Reading substitutions in an antibody against TSP-13

The starting design is an antibody Fv directed at TSP-13 from Cotesia, and the model cannot place it on the target with confidence. Structures and binding effects here are all computed, not measured. Residues are numbered sequentially along the target, the heavy chain (HC) and the light chain (LC).

Target sequence: MKLNVLIFGLMTICVIYTSAYNKSCAKLGEICKDEADCCNKFDGCFLSVKEHVSRCQGDGLLDSSCRHPIECSRILGGTCKNGICNCKSDHRRYNRHRCKPRHLKPWAKWHDE

Starting design: VH: QVQLVQSGAELKKPGSSVKVSCKASGYIFILYRINWVKQAPGQGLEWIGRINPFSDVTHYNQDFKDKATLTVDKSTNTAYMELSSLRSEDTAVYYCARSRTHYLSDWGQGTLVTVSS VL: DIQMTQSPSTLSASVGDRVTITCKASENLGYVVSWYQQKPGKAPKLLIYGSDILQTGVPSRFSGSGSGTDFTLTISSLQPDDFATYYCGQSLGGLATFGQGTKVEVK

Here is the predicted structure of the unmutated complex.
């Protein structure tokens, strides 16, 4: 149903969350006021001092937003897949910053930091 | 060196209000959020809310939305929490803590607020 | 509201013991869980973030693990300085919550 119709007699009704209808969350690189604004809950809202605005950005770890594989370089065995930092196809998740090659058993050591 | 130095202990009567300060140093104040956390005597940690010093945007635990008001003064790098209509259950140590994203990395020393007749 | 449930609430241990504390979340947190240590009369101190990443200056006997809803803090060989209360926490989506705490005390 049309959420904004009720106010136009006077005005279009806004949904109960119109003041936050921006409401639709902020995507990677979009302006935010707080990390709660970001669509990806694993992203942060980081101030760009040069631009004087904050933008949603990934932190370079698994599940955070990305556009290019280099943005996920904090992850051993990681890459950018479908806009999300993830493991390379021949790797599996080990922890938030490491992907283990699939040919290794889950308990086998892999690049202790 | 990051420091969050809070104002001193307060003894208050029911019905009054209190304003606790948290002065930040050792980092760029507007790059980090300031969180406030309540710990009643013998109890665990309870998050009150968070303020973004750059935008003044606040988020509150629903249980505190009518109790606490969070503000900042960017000129003095100081965050404030005001508790209104004090009651005995507001007796607690109150902490400020900074965050950049999803964890509270640095904490103030705490401010004891005691509410008694 | 994301609830964090810690167990046990109290744990008696001796120096040298391996100590394990668990935290269960009511929702999937991925890896985004933090652990805090608090000694009597002191502010909490961040130990671990991102489930298993040690904060600078935290001894290597502390470790974290887990993802999704089940998380663990382990102290491999308990030291006298480690008798304290431990909290897990999360703040995904802008609202923070803590577990109820686990007091680690002298046996």
């Amino acid at each position: 149903m049309k959420l904004n119709v009720l106010i136009f007699g006077l005005m279009t009704i806004c949904v109960i969350y119109t003041s936050a209808y921006n409401k639709s969350c902020a995507k990677l690189g979009e302006i935010c006021k707080d990390e709660a604004d970001c669509c990806n809950k694993f992203d942060g809202c980081f101030l760009s001092v040069k631009e004087h605005v904050s933008r949603c950005q990934g932190d370079g770890l698994l599940d955070s937003s990305c556009r290019h594989p280099i943005e996920c370089s904090r992850i051993l065995g990681g890459t950018c897949k479908n806009g999300i930092c993830n493991c390379k196809s021949d790797h599996r998740r080990y922890n938030r910053h490491r992907c283990k090659p699939r040919h290794l058993k889950p308990w086998a050591k892999w690049h202790d930091e | 060196q990051v420091q969050l130095v809070q104002s001193g202990a307060e003894l208050k009567k029911p019905g009054s209000s209190v304003k606790v300060s948290c002065k930040a140093s050792g980092y760029i104040f507007i790059l980090y959020r300031i969180n406030w956390v309540k710990q009643a005597p013998g109890q665990g940690l309870e998050w009150i809310g968070r303020i973004n010093p750059f935008s003044d945007v606040t988020h509150y635990n629903q249980d505190f939305k009518d109790k606490a008001t969070l503000t900042v003064d960017k000129s003095t790098n100081t965050a404030y929490m005001e508790l209104s209509s004090l009651r005995s259950e507001d007796t607690a140590v109150y902490y400020c803590a900074r965050s950049r994203t999803h964890y509270l990395s640095d904490w103030g020393q705490g401010t004891l607020v005691t509410v008694s007749s | 509201d994301i609830q964090m449930t810690q167990s046990p609430s109290t744990l008696s241990a001796s120096v040298g013991d391996r100590v394990t504390i668990t935290c269960k979340a009511s929702e999937n947190l991925g890896y985004v869980v933090s652990w805090y240590q608090q000694k009597p009369g002191k502010a909490p101190k961040l130990l671990i973030y991102g489930s298993d990443i040690l904060q600078t200056g935290v001894p290597s006997r502390f470790s974290g693990s887990g993802s999704g809803t089940d998380f663990t803090l382990t102290i491999s060989s308990l030291q006298p300085d480690d008798f304290a209360t431990y909290y897990c926490g999360q703040s995904l989506g802008g609202l923070a919550t803590f577990g109820q705490g686990t007091k680690v005390e002298v046996k």

Each variant is built on the running best and compared with it.

Is R to G at HC position 50, with L to K at LC position 92, likely to hurt the interaction? Result: Yes, predicted binding worsens. These substitutions remove a charge from CDR-H2 and add one to CDR-L3, but neither design has a reliable pose to explain the loss.

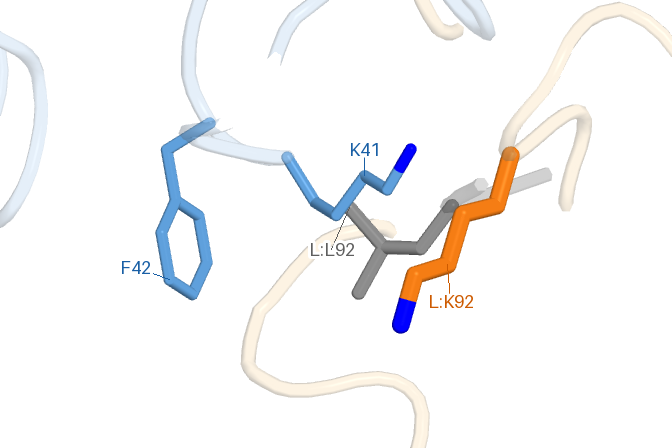
L to K at LC position 92 near target K41 and F42, with the old side chain gray, the new one orange and target residues blue. The close-ups each come from a single predicted structure, whose polar contacts are dashed; a bond that most other predictions lack is treated as absent in the text.

For tighter binding, is a variant worth making with R to N at HC position 33, F to Y at HC position 54 and Y to R at LC position 31? Result: Probably not; predicted binding is about the same. Placement stays uncertain, so contacts offer no explanation.

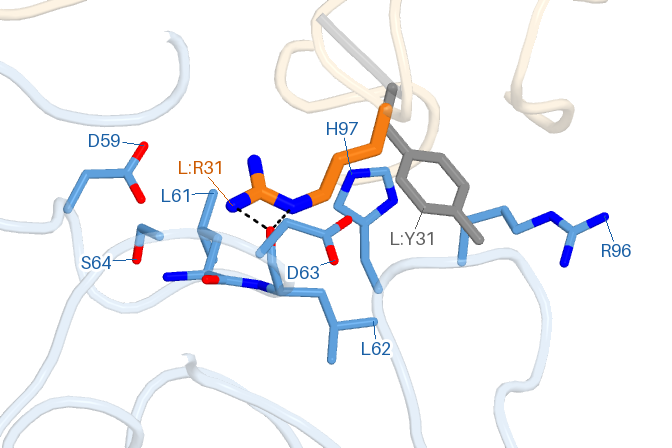
Y to R at LC position 31, with target residues including L62, D63 and R96.

Up, down or flat: how does F to I at HC position 54, with V to I at LC position 32, affect predicted binding? Result: Down. With the pose still unresolved, neither substitution can be singled out. The starting design remains the running best.

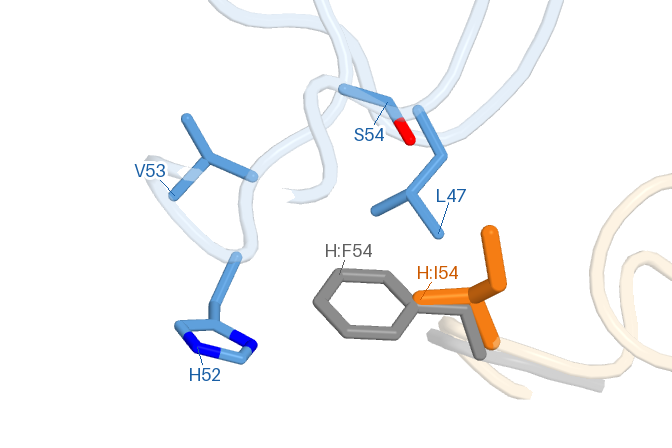
F to I at HC position 54, with target L47, H52, V53 and S54.

Is this binder improved by V to F at HC position 57 and Y to F at LC position 31? Result: It appears so; predicted binding improves, and this becomes the running best. A confident pose emerges. HC F57 in CDR-H2 rests against target K33 and D34, while LC F31 in CDR-L1 lies along target R93, Y94, N95 and R96. Aromatic rings can cover the nonpolar parts of polar residues, which may help anchor the antibody, though the credit cannot be divided.

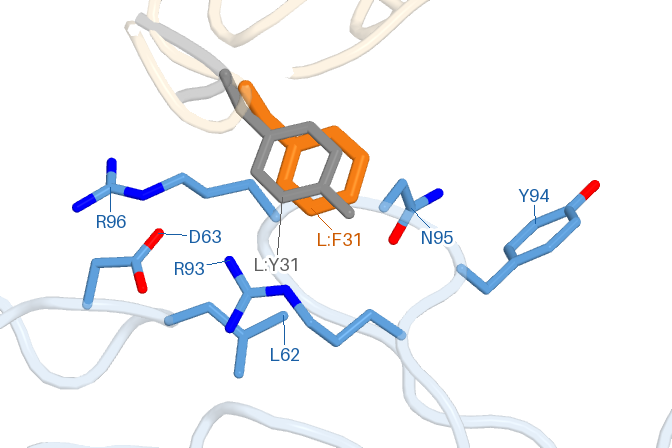
Y to F at LC position 31, with target L62, D63 and R93 through R96.

Are I to L at HC position 30, R to K at HC position 50 and G to F at LC position 30 likely to hurt? Result: Yes, predicted binding falls sharply, and the pose becomes uncertain. Previously, HC I30 touches target L47, HC R50 forms salt bridges with target D34 and E35, and LC G30 grazes target F42 and D63. Lysine may bridge the acids less well than arginine's broad tip, or phenylalanine may not fit where glycine does.

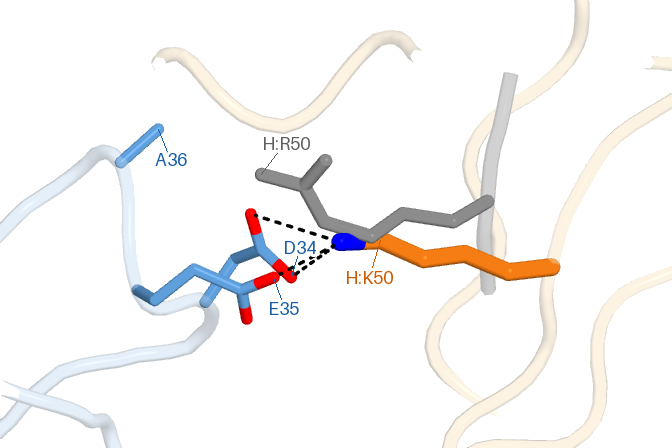
R to K at HC position 50, with target D34, E35 and A36.

Is I to D at LC position 53 worth making for tighter binding? Result: Likely so; predicted binding improves, and the substitution is carried forward. This CDR-L2 residue goes from simply packing against target H97 to hydrogen bonding with it. A carboxylate plausibly suits this basic stretch of the target better than a hydrocarbon.

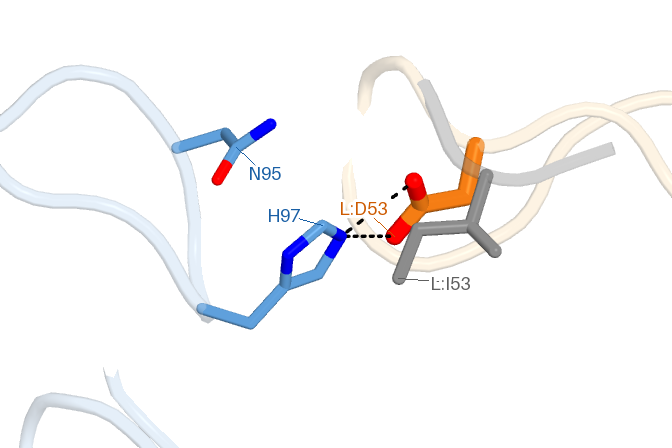
I to D at LC position 53, with target N95 and H97.

Up, down or flat: what do F to Y at HC position 54, T to L at HC position 101 and L to I at LC position 29 do to predicted binding? Result: Up, and all are kept. In CDR-H3, T101 meets only target F46, whereas L101 also reaches target D43 and G44. HC Y54 keeps target L47 but loses packing on target H52, and LC position 29 still only brushes target F42. The wider reach of HC L101 is a plausible cause, though it is not isolated.

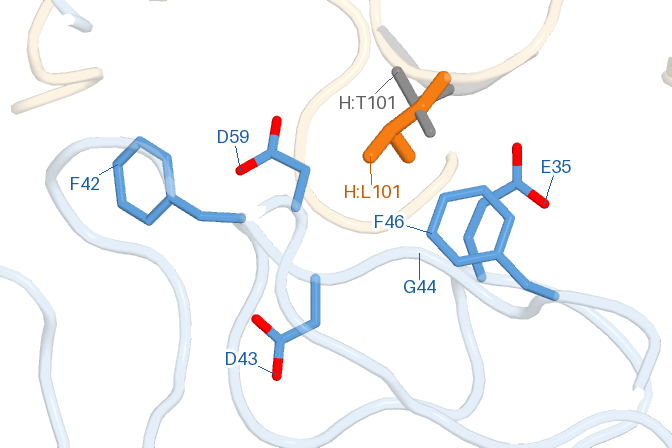
T to L at HC position 101, with target residues including D43, G44 and F46.

Is this binder improved by N to I at HC position 52? Result: It appears not; predicted binding holds level, and N52 stays. Asparagine skims target K33, and isoleucine skims K33 and D34. Elsewhere, hydrogen bonds form to target D34 and A36 while one to target K41 disappears, so the shifts may cancel.

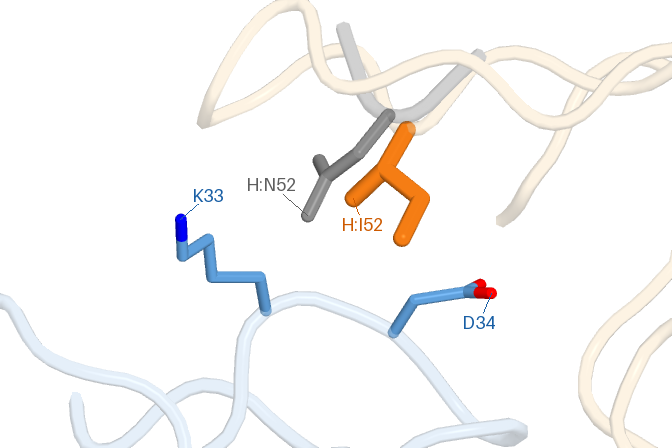
N to I at HC position 52, with target K33 and D34.

Are V to Q at LC position 32 and S to Y at LC position 91 likely to hurt? Result: No, they are predicted to help, and both join the running best. LC Q32 keeps valine's contact with target F42 but gives up target R96, which now packs against LC Y49 and forms a salt bridge with LC D53. LC G93 gains a backbone hydrogen bond with target A36. LC position 91 has no lasting target contact before or after, so the benefit may come indirectly, through repositioned neighbors.

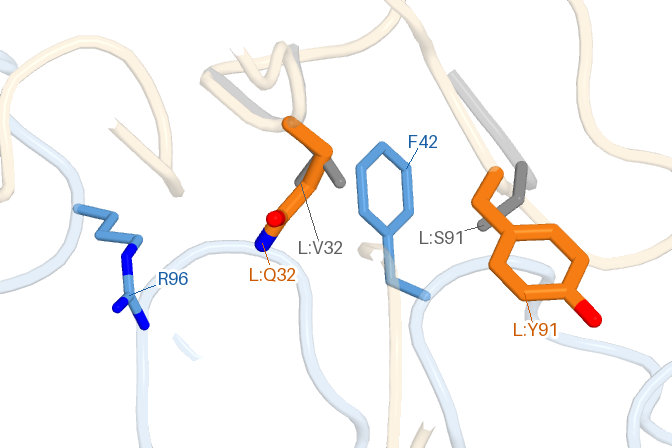
V to Q at LC position 32 and S to Y at LC position 91, with target F42 and R96.

Is L to W at LC position 92 worth making for tighter binding? Result: No, it is predicted to bind far worse. Both side chains lie against target K41 and F42. However, the salt bridge from LC E27 to target K41 is lost, as is the packing of HC H59 on target D34 and LC Y49 on target R96. The bulky ring probably displaces the surrounding interface.

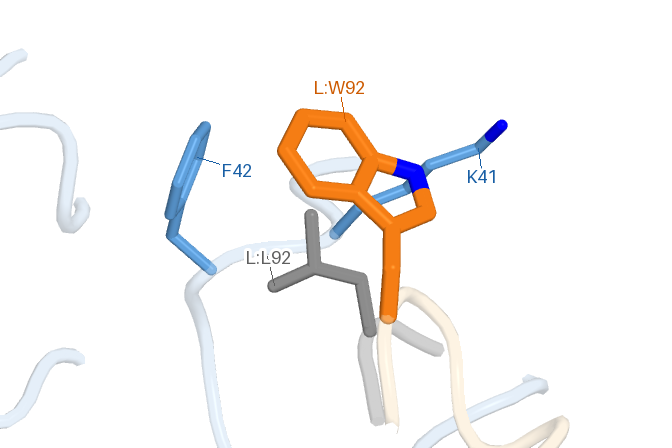
L to W at LC position 92, with target K41 and F42.

Up, down or flat: how does F to N at HC position 57, with D to L at LC position 53, affect predicted binding? Result: Steeply down. HC N57 retains target K33 but loses D34. LC L53 gives up the salt bridge to target R96 and the hydrogen bond to target H97, which it now hardly reaches. New contacts elsewhere evidently do not compensate. The missing carboxylate fits the earlier result at this position, but either substitution may contribute.

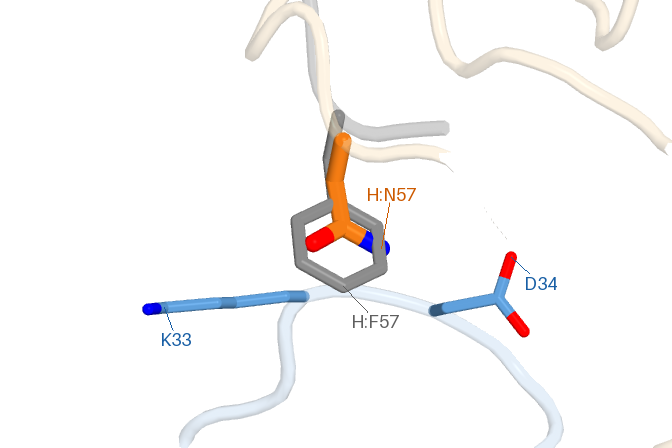
F to N at HC position 57, with target K33 and D34.

Is this binder improved by Y to E at HC position 54? Result: It appears not; predicted binding is about the same, and Y54 stays. In the running best, tyrosine packs on target L47 and now hydrogen bonds to target H52. Glutamate keeps only the packing, while HC H59 gains contact with target A36. Neither the ring nor its hydrogen bond seems essential.

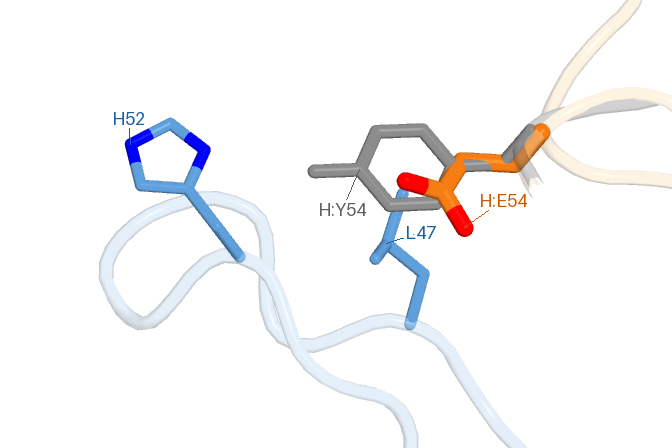
Y to E at HC position 54, with target L47 and H52.

Is L to I at HC position 101 likely to hurt? Result: No, the predicted interaction stays about the same, and L101 is retained. Isoleucine still covers target D43, G44 and F46, dropping leucine's contact with target D59. LC F31 picks up target L62, and the LC G93 backbone bond is lost. Either hydrophobic shape seems to serve.

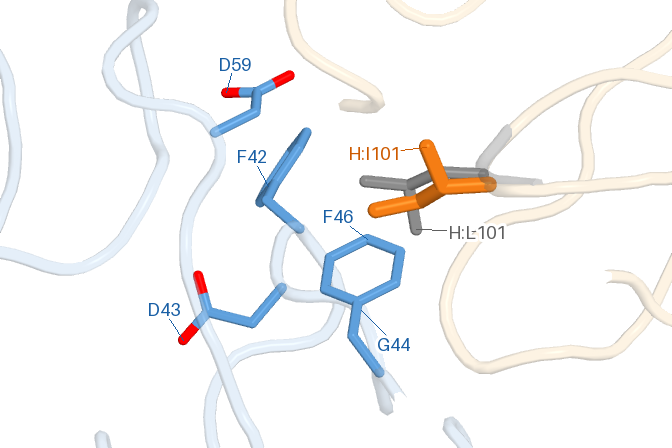
L to I at HC position 101, with target F42, D43, G44, F46 and D59.

For tighter binding, is a variant worth making with R to L at HC position 50, S to G at HC position 55 and L to E at HC position 101? Result: No, predicted binding is much worse, and the pose changes. HC position 50 loses its salt bridges to target D34 and E35, and HC position 55 its faint touch on target K33. HC E101 leaves the target F46 patch and makes a backbone hydrogen bond with target R74. Removing a positive charge and adding a negative one near target acids probably disfavors the earlier pose.

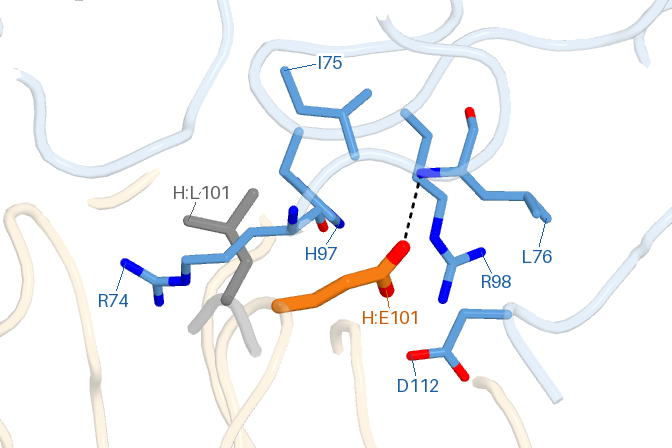
L to E at HC position 101, with the old binder laid onto the new pose and target residues including R74, I75 and L76.

Up, down or flat: what do N to P at HC position 52, R to T at HC position 100 and F to H at LC position 31 do to predicted binding? Result: Far down, with no dependable pose. Beforehand, HC N52 grazes target K33, HC R100 packs on target F46, and LC F31 covers target R93 through R96. Proline may distort CDR-H2, and the other replacements may weaken packing, but their effects cannot be separated.

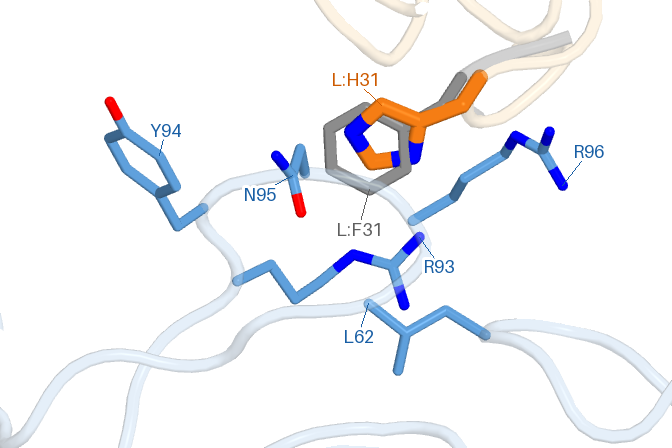
F to H at LC position 31, with the variant laid onto the earlier pose beside target L62 and R93 through R96.

The overall best carries HC Y54, F57 and L101 with LC I29, F31, Q32, D53 and Y91. It has a confident modelled interface and is predicted to bind far better than the start.

Final design: VH: QVQLVQSGAELKKPGSSVKVSCKASGYIFILYRINWVKQAPGQGLEWIGRINPYSDFTHYNQDFKDKATLTVDKSTNTAYMELSSLRSEDTAVYYCARSRLHYLSDWGQGTLVTVSS VL: DIQMTQSPSTLSASVGDRVTITCKASENIGFQVSWYQQKPGKAPKLLIYGSDDLQTGVPSRFSGSGSGTDFTLTISSLQPDDFATYYCGQYLGGLATFGQGTKVEVK

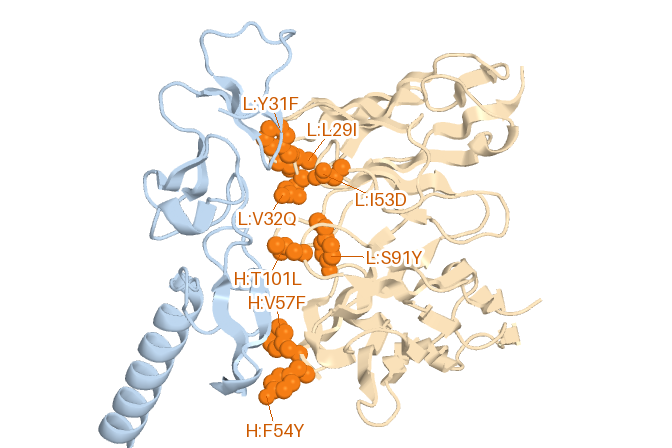
The final complex, with the target pale blue, the binder pale orange and side chains that differ from the start as orange spheres.

Against this target, the predictions favor matching charges at both ends of the site. HC R33 pairs with target E35, and HC R50 with target D34 and E35. LC D53 engages target R96 and H97, supported by LC D52 at target N95, while LC E27 pairs with target K41.

They also favor fitted packing: phenylalanine at HC position 57 over target K33 and D34, phenylalanine at LC position 31 along target R93 through R96, and leucine or isoleucine at HC position 101 beside target F46, which HC R100 also touches. HC H102, LC Q32 and LC L92 gather around target F42. HC positions 52 and 54 tolerate some change.

The predictions argue most directly against tryptophan at LC position 92 and a hydrophobic residue at LC position 53. Replacing HC R50 or putting an acid at HC position 101 also looks unfavorable, although that evidence comes only from combined substitutions.